# Redesigning a minibinder for a metal-dependent transcriptional regulator

One methionine on the target, a metal-dependent transcriptional regulator, meets both helices of the 63-residue starting binder. Every structure and binding verdict here comes from computation, not experiment.

Target sequence: MDTLLTKRERDCLIAIGDNSAEFPIRLVDLSRIMHIKPPSAIEILKKLEKYNFVARKDGMVVLTADGMEEYHKLLTSHRLFETLFVRMGIDEEKACEEVSSFDFMMEEKTVMDIMAGMGMPKVCPHGKPISDENMH

Starting binder: MKLSAEEQEEIREEIREVIRELKEVIKEEEDGDDDDDDDVENEEKAQELIKKILAILFSFFLQ

Predicted complex (target, then binder):
Amino acid sequence: MDTLLTKRERDCLIAIGDNSAEFPIRLVDLSRIMHIKPPSAIEILKKLEKYNFVARKDGMVVLTADGMEEYHKLLTSHRLFETLFVRMGIDEEKACEEVSSFDFMMEEKTVMDIMAGMGMPKVCPHGKPISDENMH
Amino acid sequence: MKLSAEEQEEIREEIREVIRELKEVIKEEEDGDDDDDDDVENEEKAQELIKKILAILFSFFLQ
């Protein structure tokens, strides 16, 4: 059973993953990206540290191995449902917004079963793979 | 499956409404103070709405 994130925790994890590919992200930059004050960001980070998804050192934030795995699960879920919404005729920007409200509540097995059952490739509408691994 | 343009718009509106309802359930859960019976009821409601989203998607794409 996967860890159940809140919306705030989901948004924080995505922000870290999106902005720490080459270097750890500074706490002040993370709080600015999220449009919240540093004490609020620290509160969210403490919960993500409790889950072992992030680590903090010297004002820097990184994803742990478990955090990176969770980040990719979120990306896969998000891109799957965004693709489905766009195929339904919903505007891409609106689809992204709506899907972010529930993508973190989907179990990985459910997401993978949908992808397999509908014959969908592991590629989002933006041309990137939905998952880092291509399992053909 | 051939849905009319009107039927497609009705389905899009249906899924938007379910998401709106889900957002309200999530907001109530986050504003909750303690772990009590309300949290269990809200979680069950959220799971029901998630199943609705999936059912709507399947009805739109499967045929």

That methionine is the target's Met88. It lies in a greasy patch with Phe81, Leu84, Phe85, Phe102, Met105 and Met106, bordered by acidic Glu98. Each round mutates the reference, meaning the best binder so far.

## Round 1: L22M/I53M/F61W

Would L22M/I53M/F61W disrupt binding?

Result: Yes, predicted binding is badly disrupted, and the reference stays. The binder's Leu22 and Ile53 rest on target Met105 and Phe102, respectively, and its Phe61 sits among target Leu84, Arg87, Met88 and Met118. The variant has no reliable pose, so its contacts are unknown.

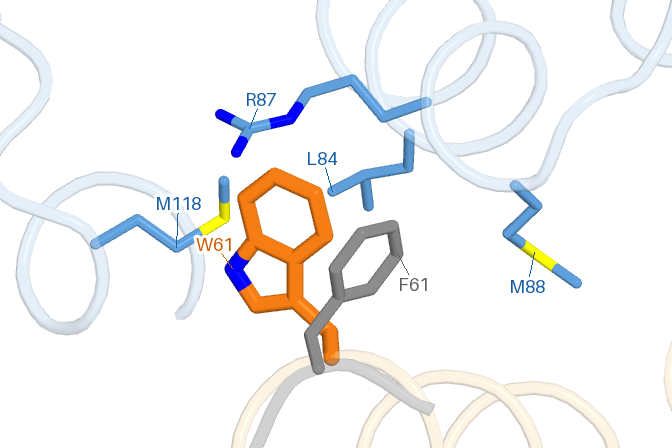
F61W, with the old side chain gray, the new one orange, and target Leu84, Arg87, Met88 and Met118 blue. These views use one predicted model apiece and draw its polar contacts as dashes; the text goes by what most predictions agree on, which may be fewer bonds.

## Round 2: I19G/L54E/F61L

If the binder carried I19G/L54E/F61L, would binding get stronger?

Result: No, it is predicted to weaken sharply, with no dependable pose. Glycine removes the side chain covering target Phe85, Glu98 and Phe102, and tends to loosen helices. Glutamate puts charge where the binder's Leu54 meets target Phe81 and Met106. Either could hurt, as could losing the ring at 61.

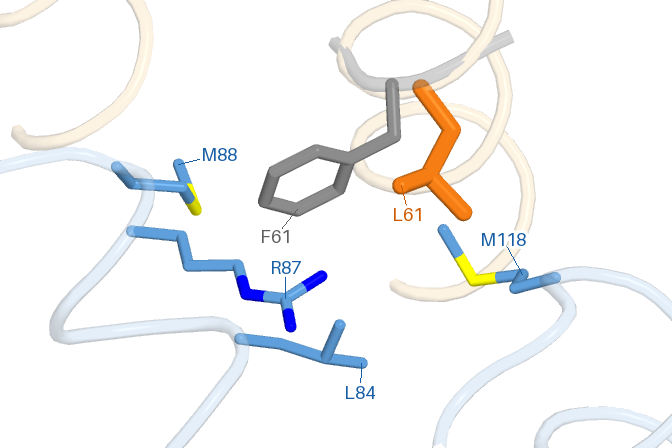
F61L laid onto the earlier pose, beside target Leu84, Arg87, Met88 and Met118.

## Round 3: I26T/E30Q/L54K

Can you tell me whether I26T/E30Q/L54K improves or worsens binding?

Result: It greatly worsens predicted binding and leaves the pose uncertain. The binder's Ile26 leans on target Met105, while its Glu30 has no steady partner. Both charges have now fared poorly at 54, suggesting a need for a nonpolar residue, though neither is tested alone.

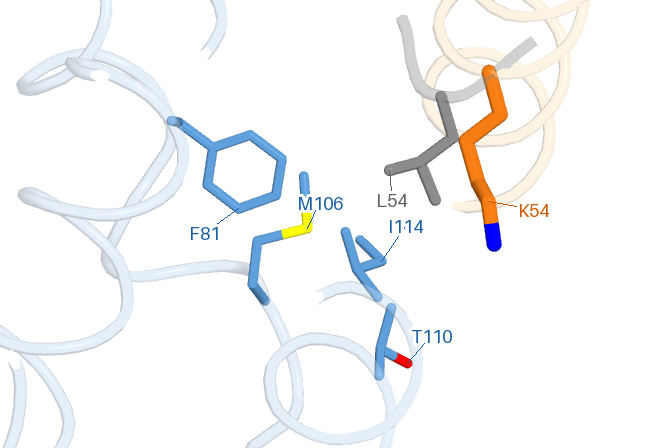
L54K laid onto the earlier pose, near target Phe81, Met106, Thr110 and Ile114.

## Round 4: I15L/N42L

Is I15L/N42L something I'd regret ordering?

Result: No, predicted binding improves, and this becomes the reference. The binder's Leu15 keeps target Phe85 and adds Met88, perhaps because leucine branches farther from the backbone. Position 42 makes no steady contact before or after, but leucine could help by stabilizing the helix.

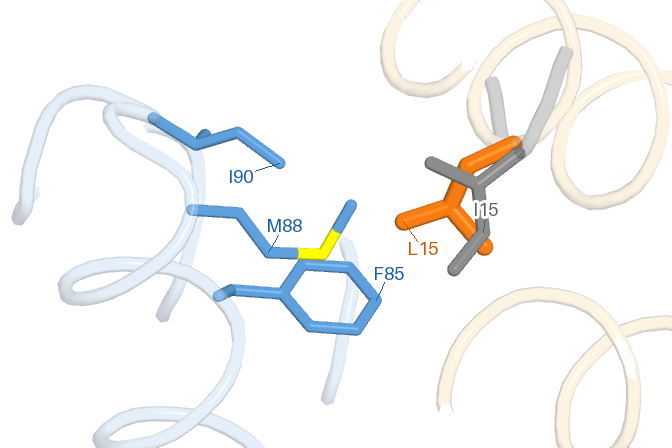
I15L beside target Phe85, Met88 and Ile90.

## Round 5: R16L/A46I/L54I

Is R16L/A46I/L54I affinity-enhancing, affinity-reducing or neutral?

Result: Affinity-enhancing in the prediction, so all three mutations carry forward. In the first helix, Leu16 packs against target Glu98, where arginine had no lasting contact. In the second, Ile46 retains target Met105, and Ile54 keeps target Met106 while trading Phe81 for Ile114. Better nonpolar coverage may explain the shared gain.

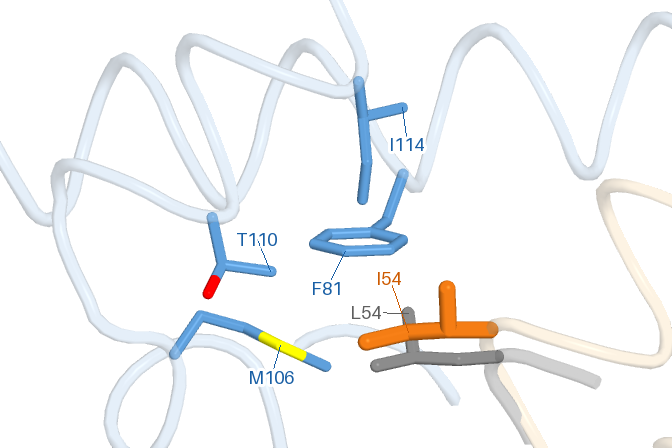
L54I among target Phe81, Met106, Thr110 and Ile114.

## Round 6: R12S/I53S/F61M

How does R12S/I53S/F61M look for binding?

Result: Very poor; predicted binding collapses, and no convincing pose emerges. The binder's Arg12 hydrogen-bonds to the backbone of target Met88 and lies along Gly89 and Ile90, a reach serine probably lacks. The variant also gives up Ile53, which touches target Phe102, and the ring at 61.

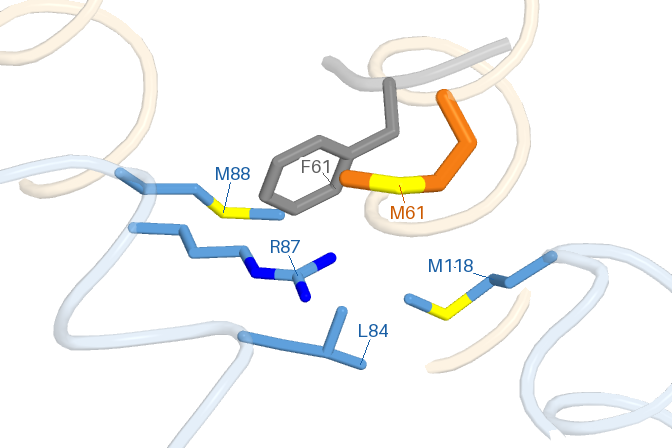
F61M beside target Leu84, Arg87, Met88 and Met118.

## Round 7: L15V/K23S/F61I

Would L15V/K23S/F61I disrupt binding?

Result: Yes, severely, according to the prediction, which finds no trustworthy pose. All three side chains shrink. Valine may fall short of target Met88, serine cannot replace the salt bridge from binder Lys23 to target Glu98, and isoleucine lacks phenylalanine's flat face.

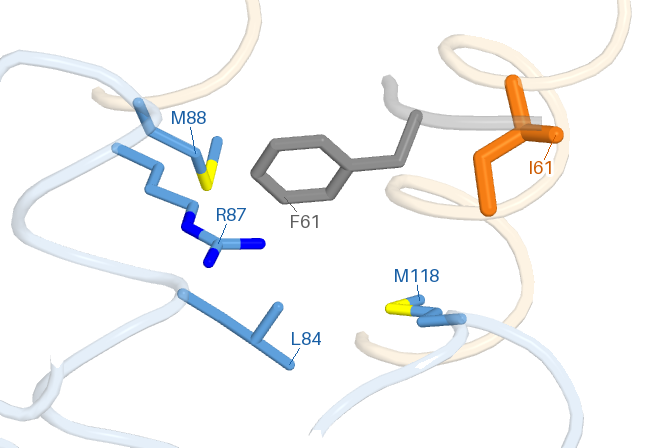
F61I laid onto the earlier pose, beside target Leu84, Arg87, Met88 and Met118.

## Round 8: L15I/I46T/F61W

With L15I/I46T/F61W, would binding get stronger?

Result: No, it is expected to become much weaker. The binder's Ile15 loses target Met88, reversing the earlier gain in contact. Its Thr46 still meets target Met105, but with a more polar surface. Trp61 keeps all of phenylalanine's partners, so the contacts do not show whether its bulk is costly.

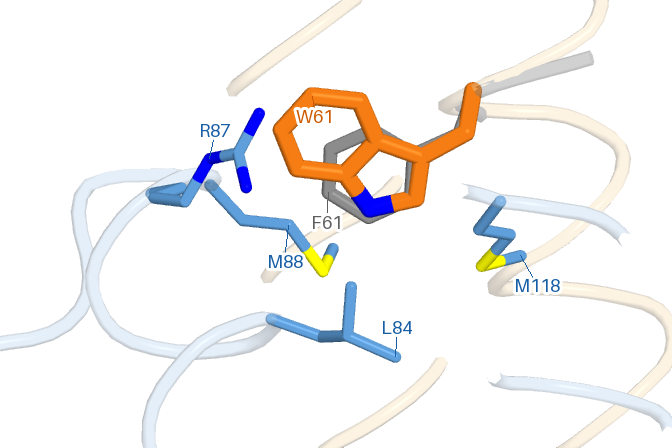
F61W among target Leu84, Arg87, Met88 and Met118.

## Round 9: E29Y/D36G/Q47K

Does E29Y/D36G/Q47K improve or worsen binding?

Result: It improves predicted binding and becomes the reference. None of the original residues has a steady target contact. Now the binder's Tyr29 grazes target Leu4, its Lys47 grazes target Met1, and Gly36, in the loop, stays clear.

The benefit may be indirect. Binder Glu30 gains a hydrogen bond to the backbone of target Lys7, and binder Phe58 reaches target Gly117, although Ile53 and Ile54 lose target Phe102 and Met106, respectively.

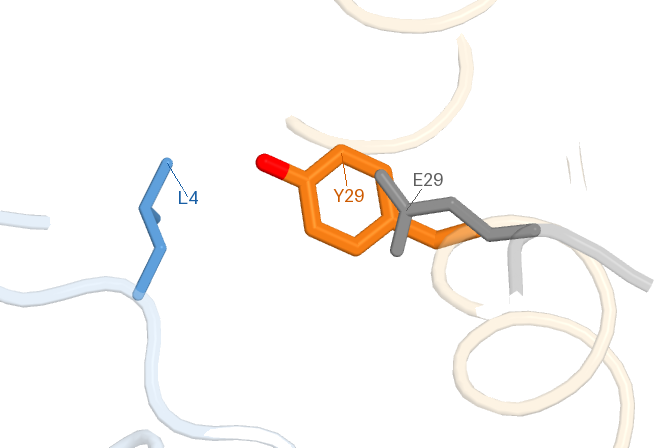
E29Y beside target Leu4.

## Round 10: I19V/K23R/V40A

Would I regret ordering I19V/K23R/V40A?

Result: Not really; predicted binding is about the same, and the reference stays. The binder's Val19, though smaller, still covers target Phe85, Glu98 and Phe102. Its Arg23 preserves the salt bridge to target Glu98 and the contact with Ser101. Position 40 remains off the interface.

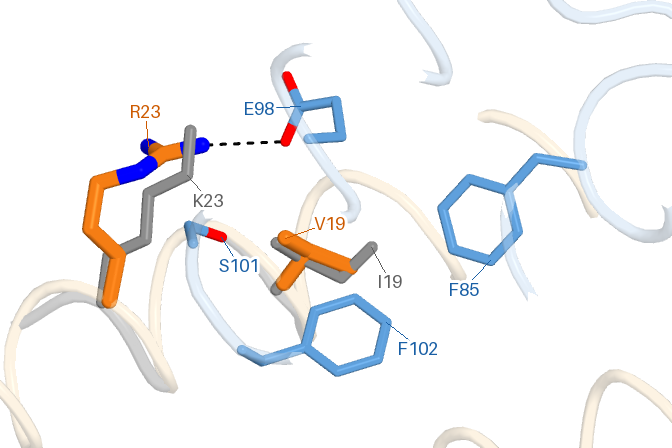
I19V/K23R with target Phe85, Glu98, Ser101 and Phe102.

## Round 11: I19V/I50M/S59I

How would you classify I19V/I50M/S59I for affinity?

Result: Neutral in the prediction, so it is not adopted. Valine again keeps the contacts at 19. The binder's Met50, flexible and nonpolar, lies against target Met105 and Met106 as isoleucine does. Neither residue at 59 holds a target contact.

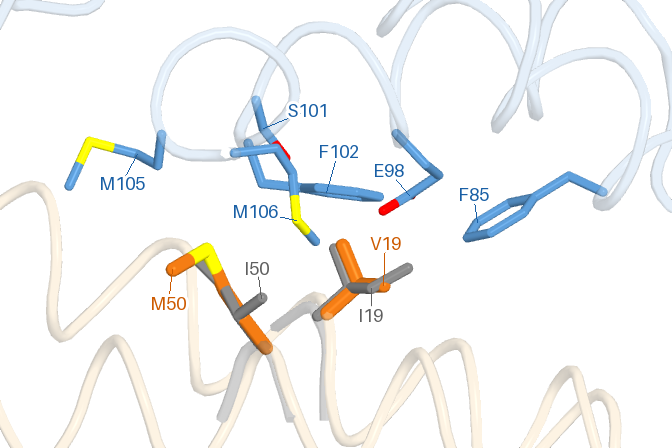
I19V/I50M with target Phe85, Glu98, Phe102, Met105 and Met106.

## Round 12: I50Y/I54W/F61L

How does binding look with I50Y/I54W/F61L?

Result: Poor, with a large predicted loss. Yet the binder's Tyr50 adds hydrogen bonds to the backbones of target Phe102 and Met105, and its Trp54 adds target Phe81 and Met106. Leu61 loses target Met118. The new rings may crowd the interface, or the missing one may matter more; extra contacts do not guarantee a better fit.

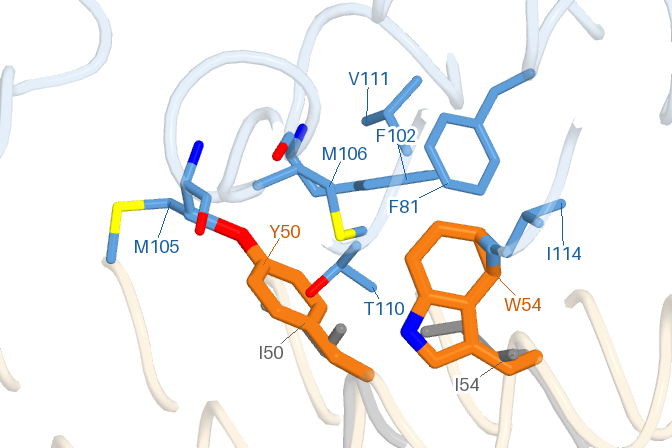
I54W/I50Y against target Phe81, Phe102, Met105, Met106 and Ile114.

## Round 13: K23R/E24Q/I50M

Would K23R/E24Q/I50M disrupt binding?

Result: No, modelled binding looks undisturbed, and the reference stands. The binder's Arg23 again pairs with target Glu98, and its Met50 keeps target Met105 and Met106. Position 24 has no steady partner, charged or not.

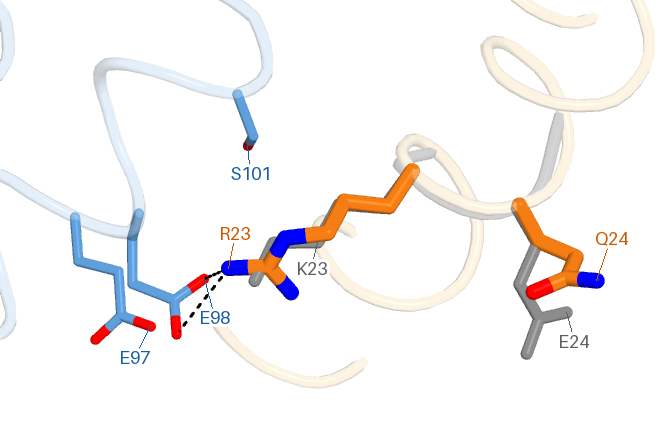
K23R/E24Q near target Glu97, Glu98 and Ser101.

## Round 14: I46A/I50L

If the binder carried I46A/I50L, would it bind more strongly?

Result: No, predicted binding weakens instead. In the reference, binder Ile46 now rests on target Met1; alanine loses this and only brushes Met105. Binder Leu50 keeps isoleucine's partners and adds target Phe102. Lost bulk at 46 is a plausible cause, but the two mutations are not separated.

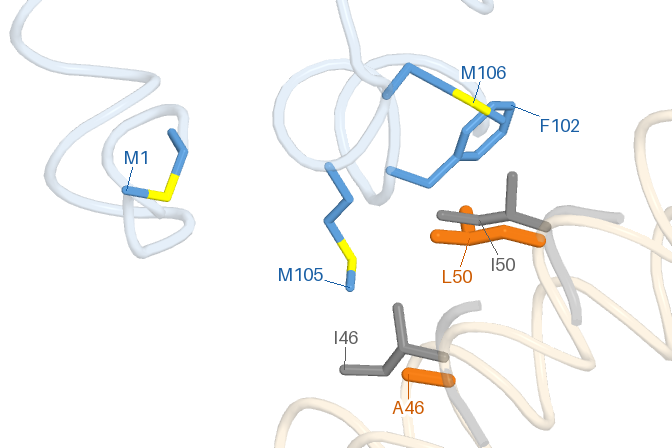
I50L/I46A with target Met1, Phe102, Met105 and Met106.

## Round 15: K23Y/E30K/F60L

Can you tell whether K23Y/E30K/F60L helps or harms binding?

Result: It harms predicted binding greatly, and the pose is unresolved. Tyrosine cannot form a salt bridge with target Glu98. Lysine cannot accept a hydrogen bond from the backbone of target Lys7 as glutamate can. Leucine removes the binder's Phe60 ring from target Met88.

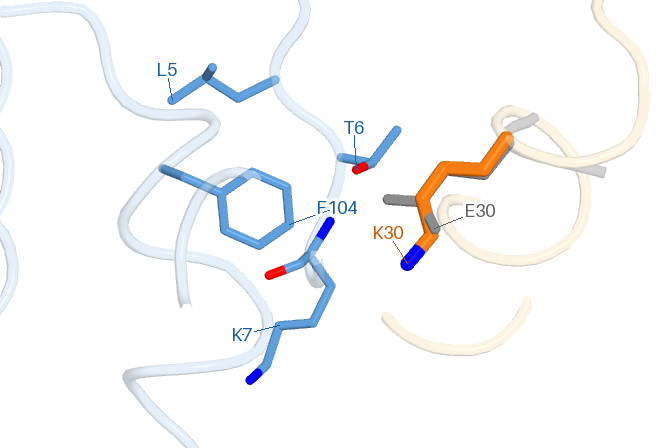
E30K laid onto the earlier pose, near target Leu5, Thr6, Lys7 and Phe104.

## Round 16: I11L/K23R

Is I11L/K23R an order I'd regret?

Result: Not really; computed binding is essentially unchanged, and the reference is kept. Binder position 11 only skims target Met88 with either side chain. Arg23 once more holds target Glu98, suggesting that either long, positive residue serves.

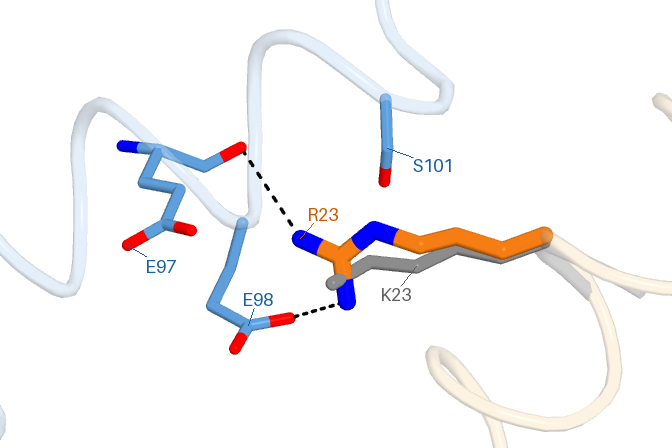
K23R near target Glu97, Glu98 and Ser101.

## Round 17: E30R/E43F/F58V

Does E30R/E43F/F58V enhance affinity, reduce it or leave it alone?

Result: It strongly reduces predicted affinity. The binder's Arg30 swaps the backbone bond to target Lys7 for bonds to Leu4 and Leu5. Its Phe43 loses glutamate's contact with target Met1. Its Val58 keeps target Met118 but misses Ile114 and Gly117, probably for lack of reach.

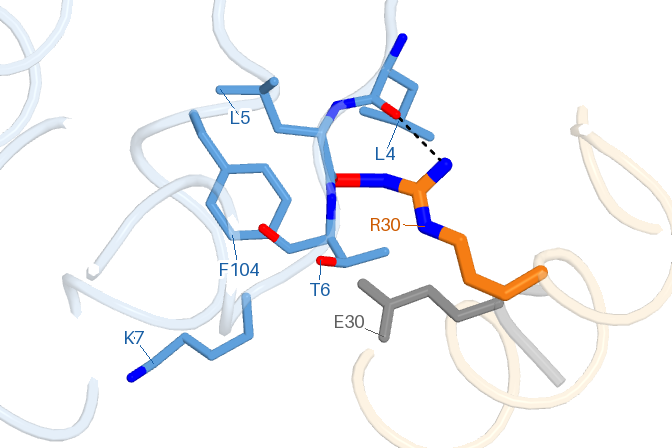
E30R near target Leu4, Leu5, Thr6, Lys7 and Phe104.

## Round 18: L16S/E43K/F58L

How does L16S/E43K/F58L look for binding?

Result: Poor; predicted binding deteriorates. The binder's Ser16 no longer reaches target Glu98, and its Lys43 leaves target Met1 for a faint touch on Leu4. Its Leu58 loses target Ile114 and Gly117 and scarcely meets Met118, again hinting that the ring matters.

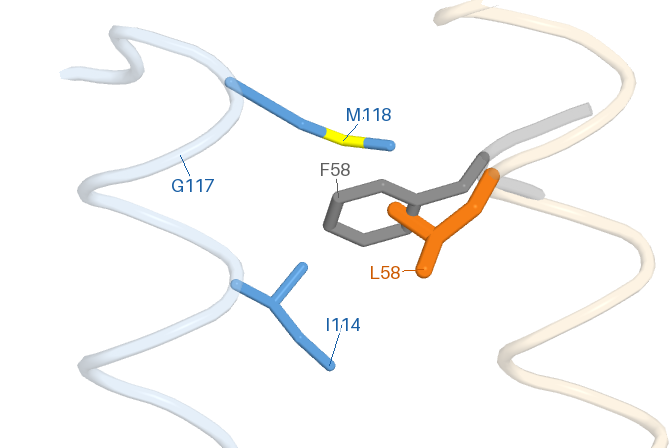
F58L beside target Ile114, Gly117 and Met118.

## The final design

The best design comes from round 9 and carries I15L/R16L/E29Y/D36G/N42L/A46I/Q47K/L54I. It is predicted to bind far better than the start, with a confidently modelled interface.

Final binder: MKLSAEEQEEIREELLEVIRELKEVIKEYEDGDDDGDDDVELEEKIKELIKKIIAILFSFFLQ

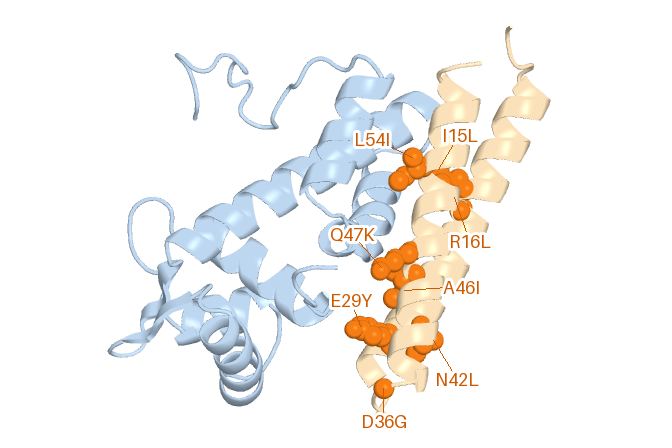
The final complex, with the target pale blue, the binder pale orange and the mutated side chains as orange spheres.

## What this target wants

Mutations always come in groups, so each preference is an inference. On the binder's second helix, the predictions favor phenylalanine at 61, among target Leu84, Arg87, Met88 and Met118, and at 58, against target Ile114, Gly117 and Met118. Every variant replacing either ring fares worse. Binder Phe60 also covers target Met88, while Leu57, never mutated, covers target Phe81, Leu84 and Phe85. Medium nonpolar residues suit the rest of this face: isoleucine at 46 and 54, and isoleucine or methionine at 50.

On the first helix, the predictions favor Arg12 and Leu15 against target Met88, leucine at 16, and isoleucine or valine at 19 over target Phe85 and Phe102. Binder Leu22 and Ile26 add nonpolar cover on target Phe102. Position 23 needs lysine or arginine for target Glu98. Near the target's N-terminus, the binder's Glu30 bonds to the backbone of target Lys7, and its Glu43 rests on target Met1.

The predictions argue against charge at binder position 54, large rings at 50 and 54 together, positive residues at 30, and small side chains at 16, 23 or 46.